Designing a minibinder against a Sel1 repeat protein

The starting design is a 70-residue minibinder that lays two helices against a Sel1 repeat family protein from Cupriavidus sp. USMAA2-4.

Target: MAALWCQKGEGTAVDPERCAHWIERLQALADDGNLEAQWELSCMQRWGDIVSLDIRIANHWLERAAKGGYGEAQHLLAWYYQTGQYGYPVDLSKANAWYEKAFALGNPETLYLFALREFQDGKPTEAAIRLLKQAADKGFSQARYVLEDFGY

Starting design: DEEREKKRKSLQAIIKLIIRNYARALDEALEDLEDEDPSPEEIRRIRREIPRILDSLQSALQSIYEFFLR

Computed backbone of the complex, before any changes:
């Protein structure tokens, strides 16, 4: 894809002009409300992937994507409020609210977390299994591993 | 007493499960490095996936500690 122009060794992109143009187009999509573009920019800025690391910009795009209904962003934002990482205050009320929104959208990582809460005596309940199956069907490998471990 | 011990055993079992399964997720994310000469695309994907898997692990562990220690 266009990201190929940004790949390369030794601190120089394969095609710096096309890479910069692709980044500008991604930015324009995110500005226009494209949730996947907002999520992608959040990830790129948080880890310094293709662009320089900038946590404040990463948080900006994360929050926009979460408010727009991007389940992965809602899950991550909930976790940041839960832990107080990346400049967020600890706020368990906001954390729970964001987890519930991500859960309602069927976000697989959130389904997995809620399934773990349904364990009793170190074993999955029927409710946990139902949630794990939903998460695994959406491609969350950790949920599939749990199902395999308990013979489902 | 008995309820507290039961909760501790359940917490320990769940934490061990999380650690084992996230180790499997990391192993799978790194498999591309073992197949052949990894391409720059594969290396870049792995560099992006590892931090995401680690964040997910921390999220799972923190949530379980807080849920079971209430």
């Amino acid at each position: 894809m266009a990201a190929l122009w940004c790949q390369k060794g030794e601190g120089t992109a394969v095609d710096p002009e096309r890479c910069a143009h692709w980044i500008e187009r991604l930015q324009a999509l995110a500005d226009d409300g494209n949730l996947e573009a907002q999520w992608e920019l959040s990830c790129m800025q948080r880890w310094g992937d293709i662009v320089s690391l900038d946590i404040r910009i990463a948080n900006h795009w994360l929050e926009r994507a979460a408010k727009g209904g991007y389940g992965e962003a809602q899950h991550l934002l909930a976790w940041y409020y839960q832990t107080g990482q990346y400049g967020y205050p600890v706020d368990l009320s906001k954390a729970n609210a964001w987890y519930e929104k991500a859960f309602a959208l069927g976000n697989p990582e959130t389904l997995y977390l809620f399934a773990l809460r349904e364990f009793q005596d170190g074993k999955p309940t029927e409710a946990a299994i139902r949630l794990l199956k939903q998460a695994a069907d959406k491609g969350f490998s950790q949920a599939r591993y749990v199902l395999e471990d308990f013979g489902y | 007493d008995e309820e507290r011990e039961k909760k501790r055993k359940s917490l320990q079992a769940i934490i061990k499960l999380i650690i084992r399964n996230y180790a499997r997720a990391l192993d799978e994310a790194l498999e591309d490095l073992e197949d052949e000469d990894p391409s720059p695309e594969e290396i870049r994907r792995i560099r992006r996936e590892i931090p995401r898997i680690l964040d997910s692990l921390q999220s799972a562990l923190q949530s379980i500690y807080e849920f079971f220690l209430r």

Helix 1 covers the target's Tyr112, Leu116, Phe119, Gln142 and Tyr145, while helix 2 runs past its Trp47, Trp79, Leu113 and Arg117. All structures and changes in binding here come from computation, not experiment. Each mutant is made from, and compared with, the best design so far, called the template.

1. Q: What does Ser63 to Tyr do in helix 2? A: It is predicted to be beneficial, and this mutant becomes the template. Serine touches the target's Leu113 and hydrogen-bonds to Arg117. Tyrosine keeps both interactions and also reaches Tyr99 and Phe114. The ring probably fills a largely hydrophobic space that serine leaves open.

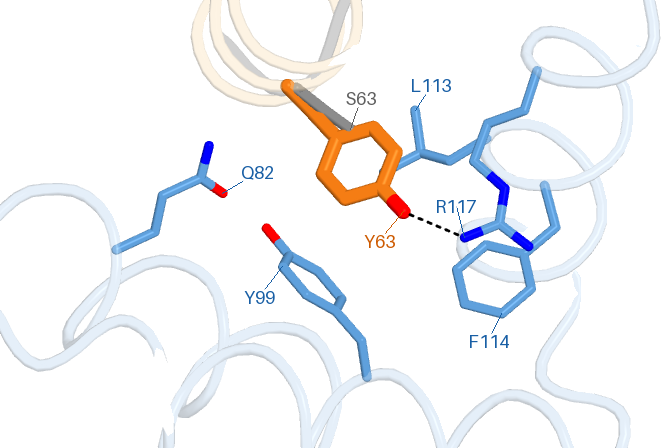
Ser63 to Tyr, with the old side chain gray, the new one orange, and target residues, including Tyr99, Leu113, Phe114 and Arg117, blue. Here and below, any dashes link polar atoms that lie close in one sampled model; some don't hold up in repeat predictions, and the text doesn't count them.

2. Q: How does Asn21 to Ile fare in helix 1? A: It is predicted to be neutral, so the template stands. Asparagine rests against the target's Tyr145, and isoleucine adds Gln142 and Val146. Losses elsewhere, including salt bridges from binder Arg24 and Glu28, may offset the extra packing.

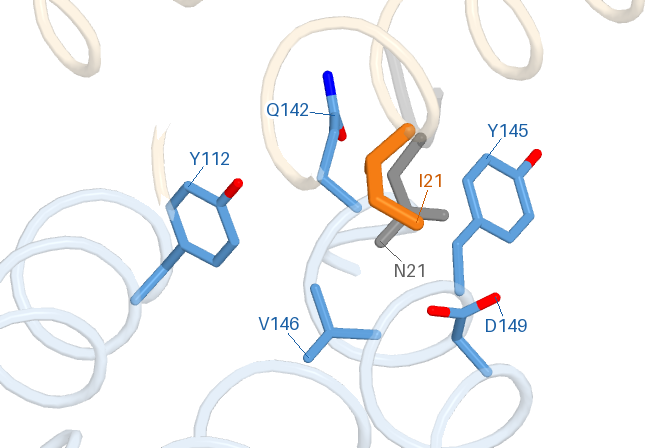
Asn21 to Ile beside target Gln142, Tyr145 and Val146.

3. Q: What about Arg44 to Ile in helix 2? A: The mutant scores level with the template and is set aside. Salt bridges to the target's Glu40 and Asp49 give way to packing against Leu4 and Gln7, suggesting that those charge pairs are replaceable.

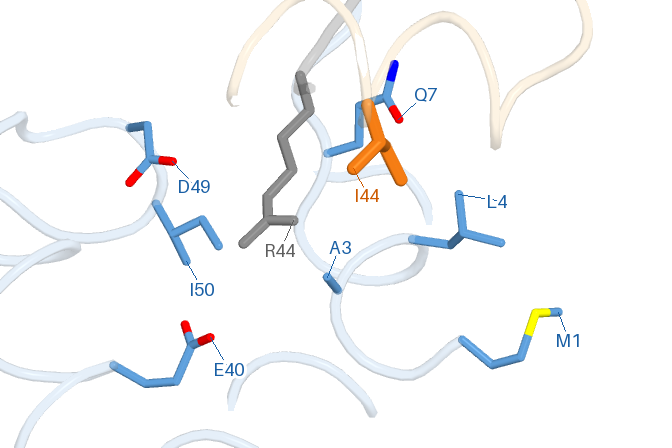
Arg44 to Ile near target Leu4, Gln7, Glu40 and Asp49.

4. Q: Does Ser10 to Met in helix 1 matter? A: It is predicted to be tolerated, but is not kept. Serine hydrogen-bonds to the target's loop backbone at Asp121 and Gly122. Methionine has no hydroxyl and only grazes the loop, so these bonds seem to contribute little.

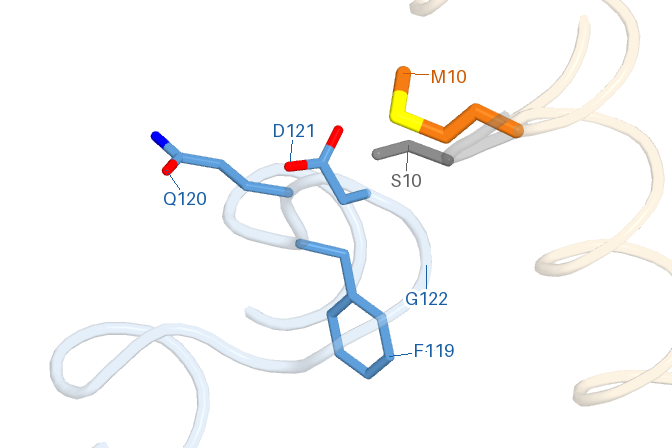
Ser10 to Met beside target Phe119, Asp121 and Gly122.

5. Q: What follows from Pro51 to Lys in helix 2? A: A predicted gain makes this the new template. Both residues lie against the target's Trp47. Elsewhere, binder Asn21 gains a hydrogen bond to target Asp149, and binder Arg44 loses its bridge to target Asp49. The contacts offer no clear explanation, though removing a proline may steady the helix.

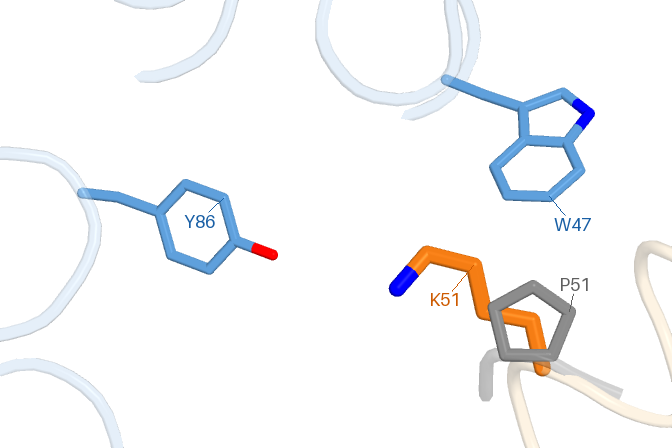
Pro51 to Lys near target Trp47 and Tyr86.

6. Q: How do Asn21 to Ser, Glu41 to Arg, Ile53 to Leu and Glu66 to Asp fare together? A: The mutant is superior by the score, and all four carry forward. In helix 1, Ser21 trades the target's Tyr145 and Asp149 for a hydrogen bond to Tyr112 and contact with Gln142. In helix 2, position 41 shifts from target Gln7 to Leu4, position 53 still only brushes Gln142, and position 66 keeps its hydrogen bond to Gln82. Binder Glu28 also gains one to target Ser141. The new polar contacts may help, but no single substitution can be credited.

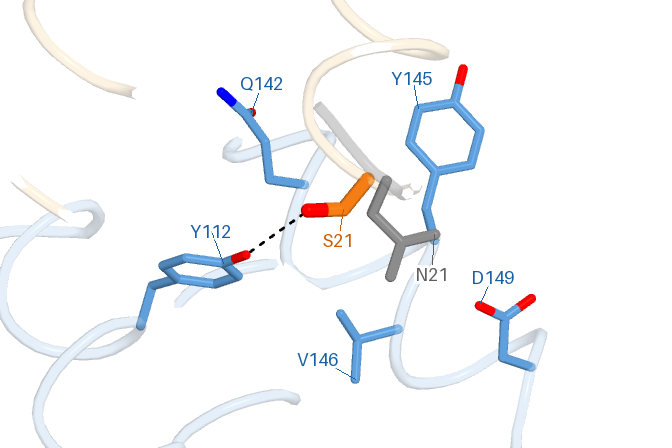
Asn21 to Ser among target Tyr112, Gln142, Tyr145 and Asp149.

7. Q: What happens with Gln58 to Ala in helix 2? A: The predicted effect is neutral, and the template is unchanged. Alanine meets the target's Trp79 just as glutamine does, so the amide appears dispensable.

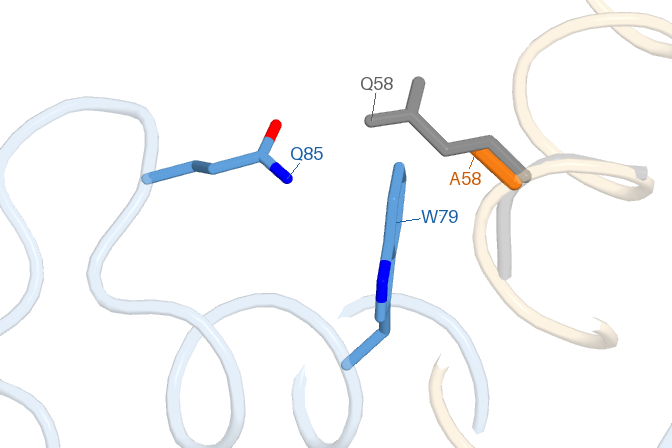
Gln58 to Ala near target Trp79 and Gln85.

8. Q: What comes of combining Ile14 to Phe, Leu17 to Phe, Tyr22 to Leu and Lys51 to Arg? A: The set is predicted to be severely damaging and is dropped. In the template, the three helix 1 residues cover the target's Leu116, Phe119, Phe150, Tyr112 and Gln142, while Lys51 hardly reaches Trp47 and Asp49. The mutant cannot be placed reliably on the target, so its contacts are unknown. Crowding by the phenylalanines and loss of the tyrosine ring are both plausible causes.

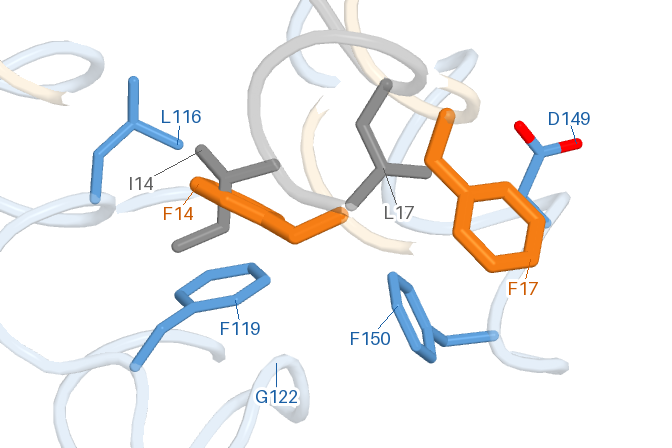
Leu17 to Phe and Ile14 to Phe near target Leu116, Phe119 and Phe150.

9. Q: And Leu17 to Met, Tyr22 to Asn, Tyr63 to Phe and Phe68 to Val? A: This mutant scores far below the template and is discarded. Met17 adds contact with the target's Val146, and Val68 settles against Arg117. However, Asn22 loses target Tyr112 and scarcely meets Gln142, while Phe63 keeps its packing but lacks the hydroxyl to bond with Arg117. Either lost interaction could matter; this mutant cannot separate them.

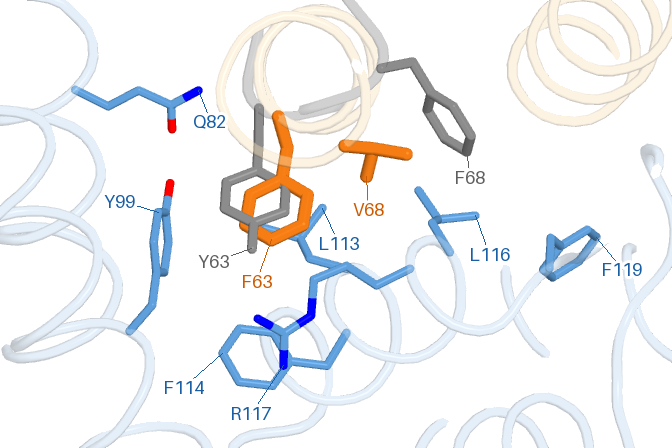
Tyr63 to Phe and Phe68 to Val near target Tyr99, Leu113, Phe114 and Arg117.

10. Q: What does Pro40 to Asp do in helix 2? A: It brings no predicted change and is not adopted. Proline has no lasting contact, whereas aspartate touches the target's Lys8 and Glu10. Binder Arg20 meanwhile loses its bridge to target Asp149, which may cancel any benefit.

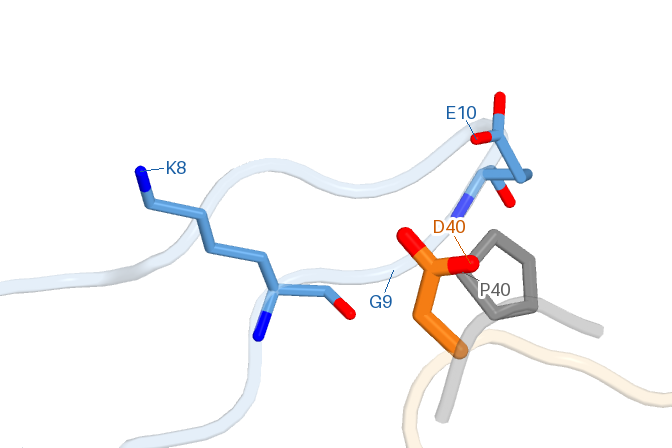
Pro40 to Asp beside target Lys8, Gly9 and Glu10.

11. Q: How does Tyr22 to Lys fare in helix 1? A: It is predicted to be strongly deleterious, so tyrosine stays. Lysine still meets the target's Gln142 and forms a salt bridge with Glu109, but leaves Tyr112. A flexible, charged chain apparently cannot replace the ring's broad packing. Losing this ring may also help explain mutants 8 and 9.

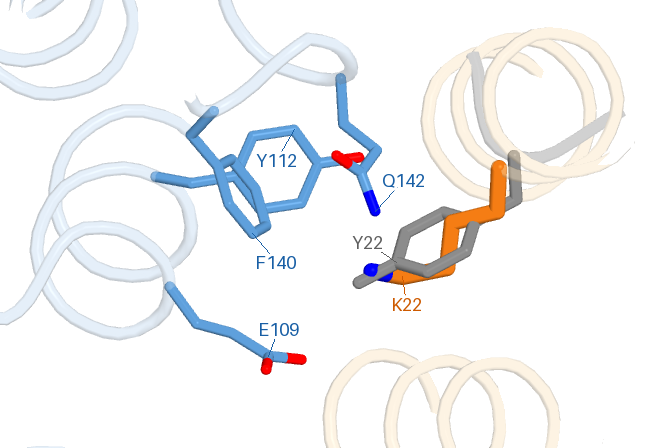
Tyr22 to Lys among target Glu109, Tyr112 and Gln142.

12. Q: What is the joint effect of Ala25 to Thr, Arg44 to Lys, Arg52 to His and Ser56 to His? A: The mutant is inferior by the score and goes no further. In helix 1, Thr25 adds contact with the target's Ser141. In helix 2, Lys44 gains a bridge to target Asp49, His52 stays on Trp47, and His56 keeps the hydrogen bond to Glu109. Yet binder Glu28 and Asp55 lose hydrogen bonds to target Tyr145 and Trp47, respectively. Extra bulk at 25 or 56 might shift the helices, though neither is tested alone.

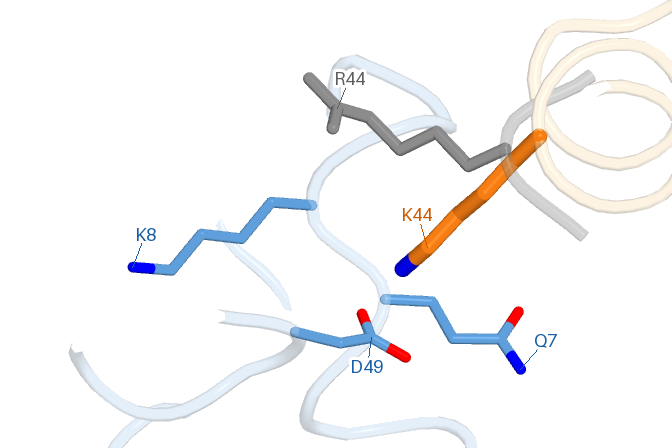
Arg44 to Lys near target Gln7, Lys8 and Asp49.

13. Q: Does Arg48 to Ile in helix 2 make a difference? A: It is predicted to be tolerated without advantage, so arginine remains. A salt bridge to the target's Glu40 is exchanged for packing on Trp47 and Gly48, apparently an even trade.

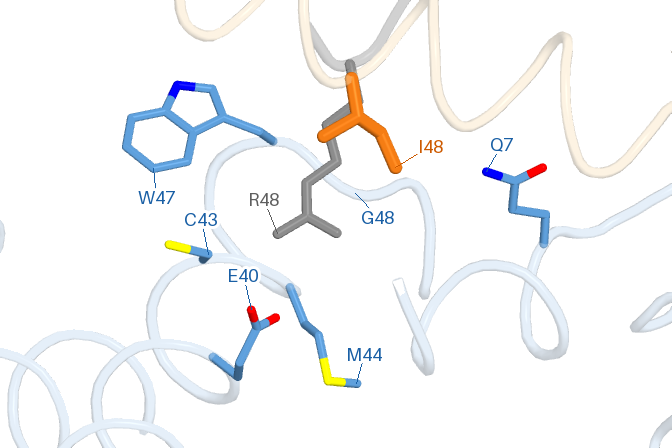
Arg48 to Ile near target Glu40, Trp47 and Gly48.

14. Q: What about Phe67 to His in helix 2? A: The mutant scores about the same and is not retained. Either ring lies against the target's Arg117, so a smaller, more polar one seems sufficient.

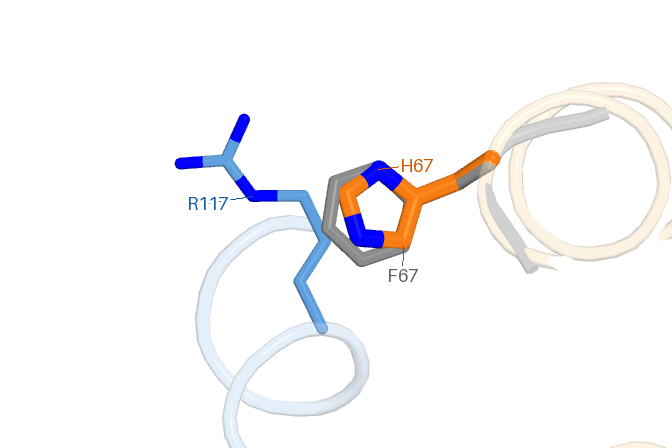
Phe67 to His beside target Arg117.

15. Q: How does Asp55 to Asn in helix 2 compare? A: The prediction is neutral, leaving the template in place. Aspartate hydrogen-bonds to the target's Trp47, while asparagine only skims Trp47 and Trp79. That bond may be minor, or a new bridge from binder Lys6 to target Asp121 may compensate.

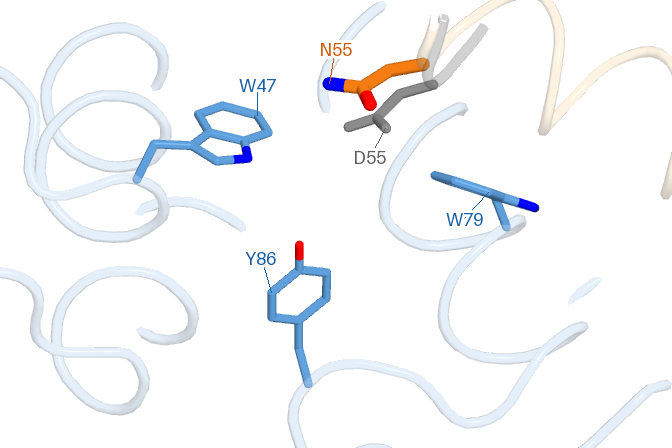
Asp55 to Asn near target Trp47 and Trp79.

16. Q: What results from Arg41 to Lys in helix 2? A: Neither gain nor loss is predicted, and arginine is kept. Both long, positive side chains rest on the target's Leu4, which probably makes them interchangeable.

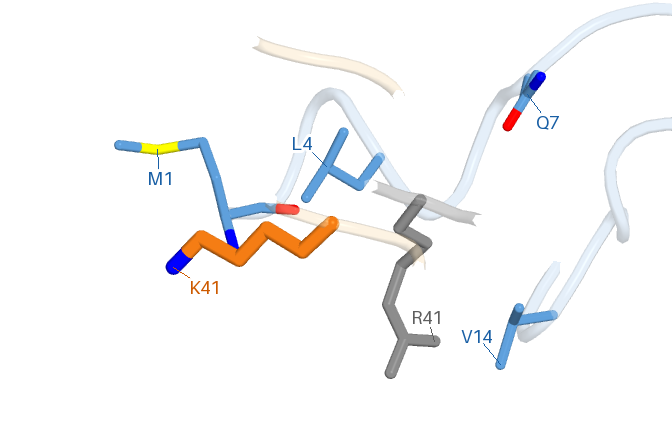
Arg41 to Lys near target Leu4 and Gln7.

The best design overall is mutant 6, which scores far above the start and has a confidently predicted interface. It carries Asn21 to Ser, Glu41 to Arg, Pro51 to Lys, Ile53 to Leu, Ser63 to Tyr and Glu66 to Asp.

Final design: DEEREKKRKSLQAIIKLIIRSYARALDEALEDLEDEDPSPREIRRIRREIKRLLDSLQSALQYIYDFFLR

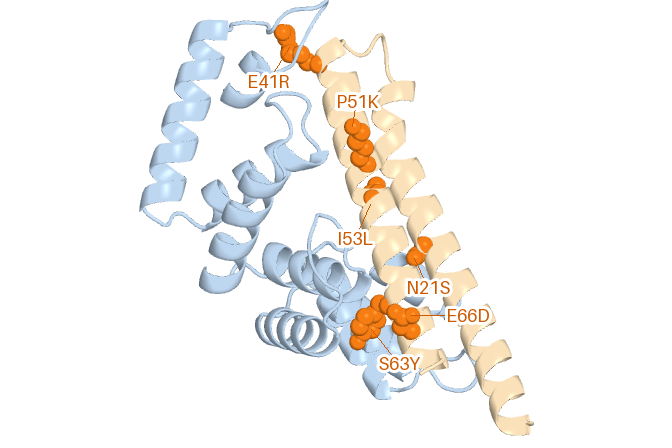
The final complex, with the target pale blue, the binder pale orange, and side chains that differ from the start as orange spheres.

The predictions favor a binder anchored by two tyrosines: Tyr22 against the target's Tyr112 and Gln142, and Tyr63 among its Tyr99, Leu113, Phe114 and Arg117. They prefer lysine to proline at binder position 51. Aliphatic Ile14, Leu17, Ile18 and Ile64 cover the target's patch of Leu116, Phe119 and Phe150, and small residues suit binder positions 21, 25 and 56, although these roles are less directly tested. Binder positions 10, 40, 41, 44, 48, 55, 58 and 67 each accept a substitution with little predicted effect. Above all, the predictions argue against giving up the ring at position 22, even for a salt bridge, and more tentatively against adding bulk at 14, 17, 25 or 56.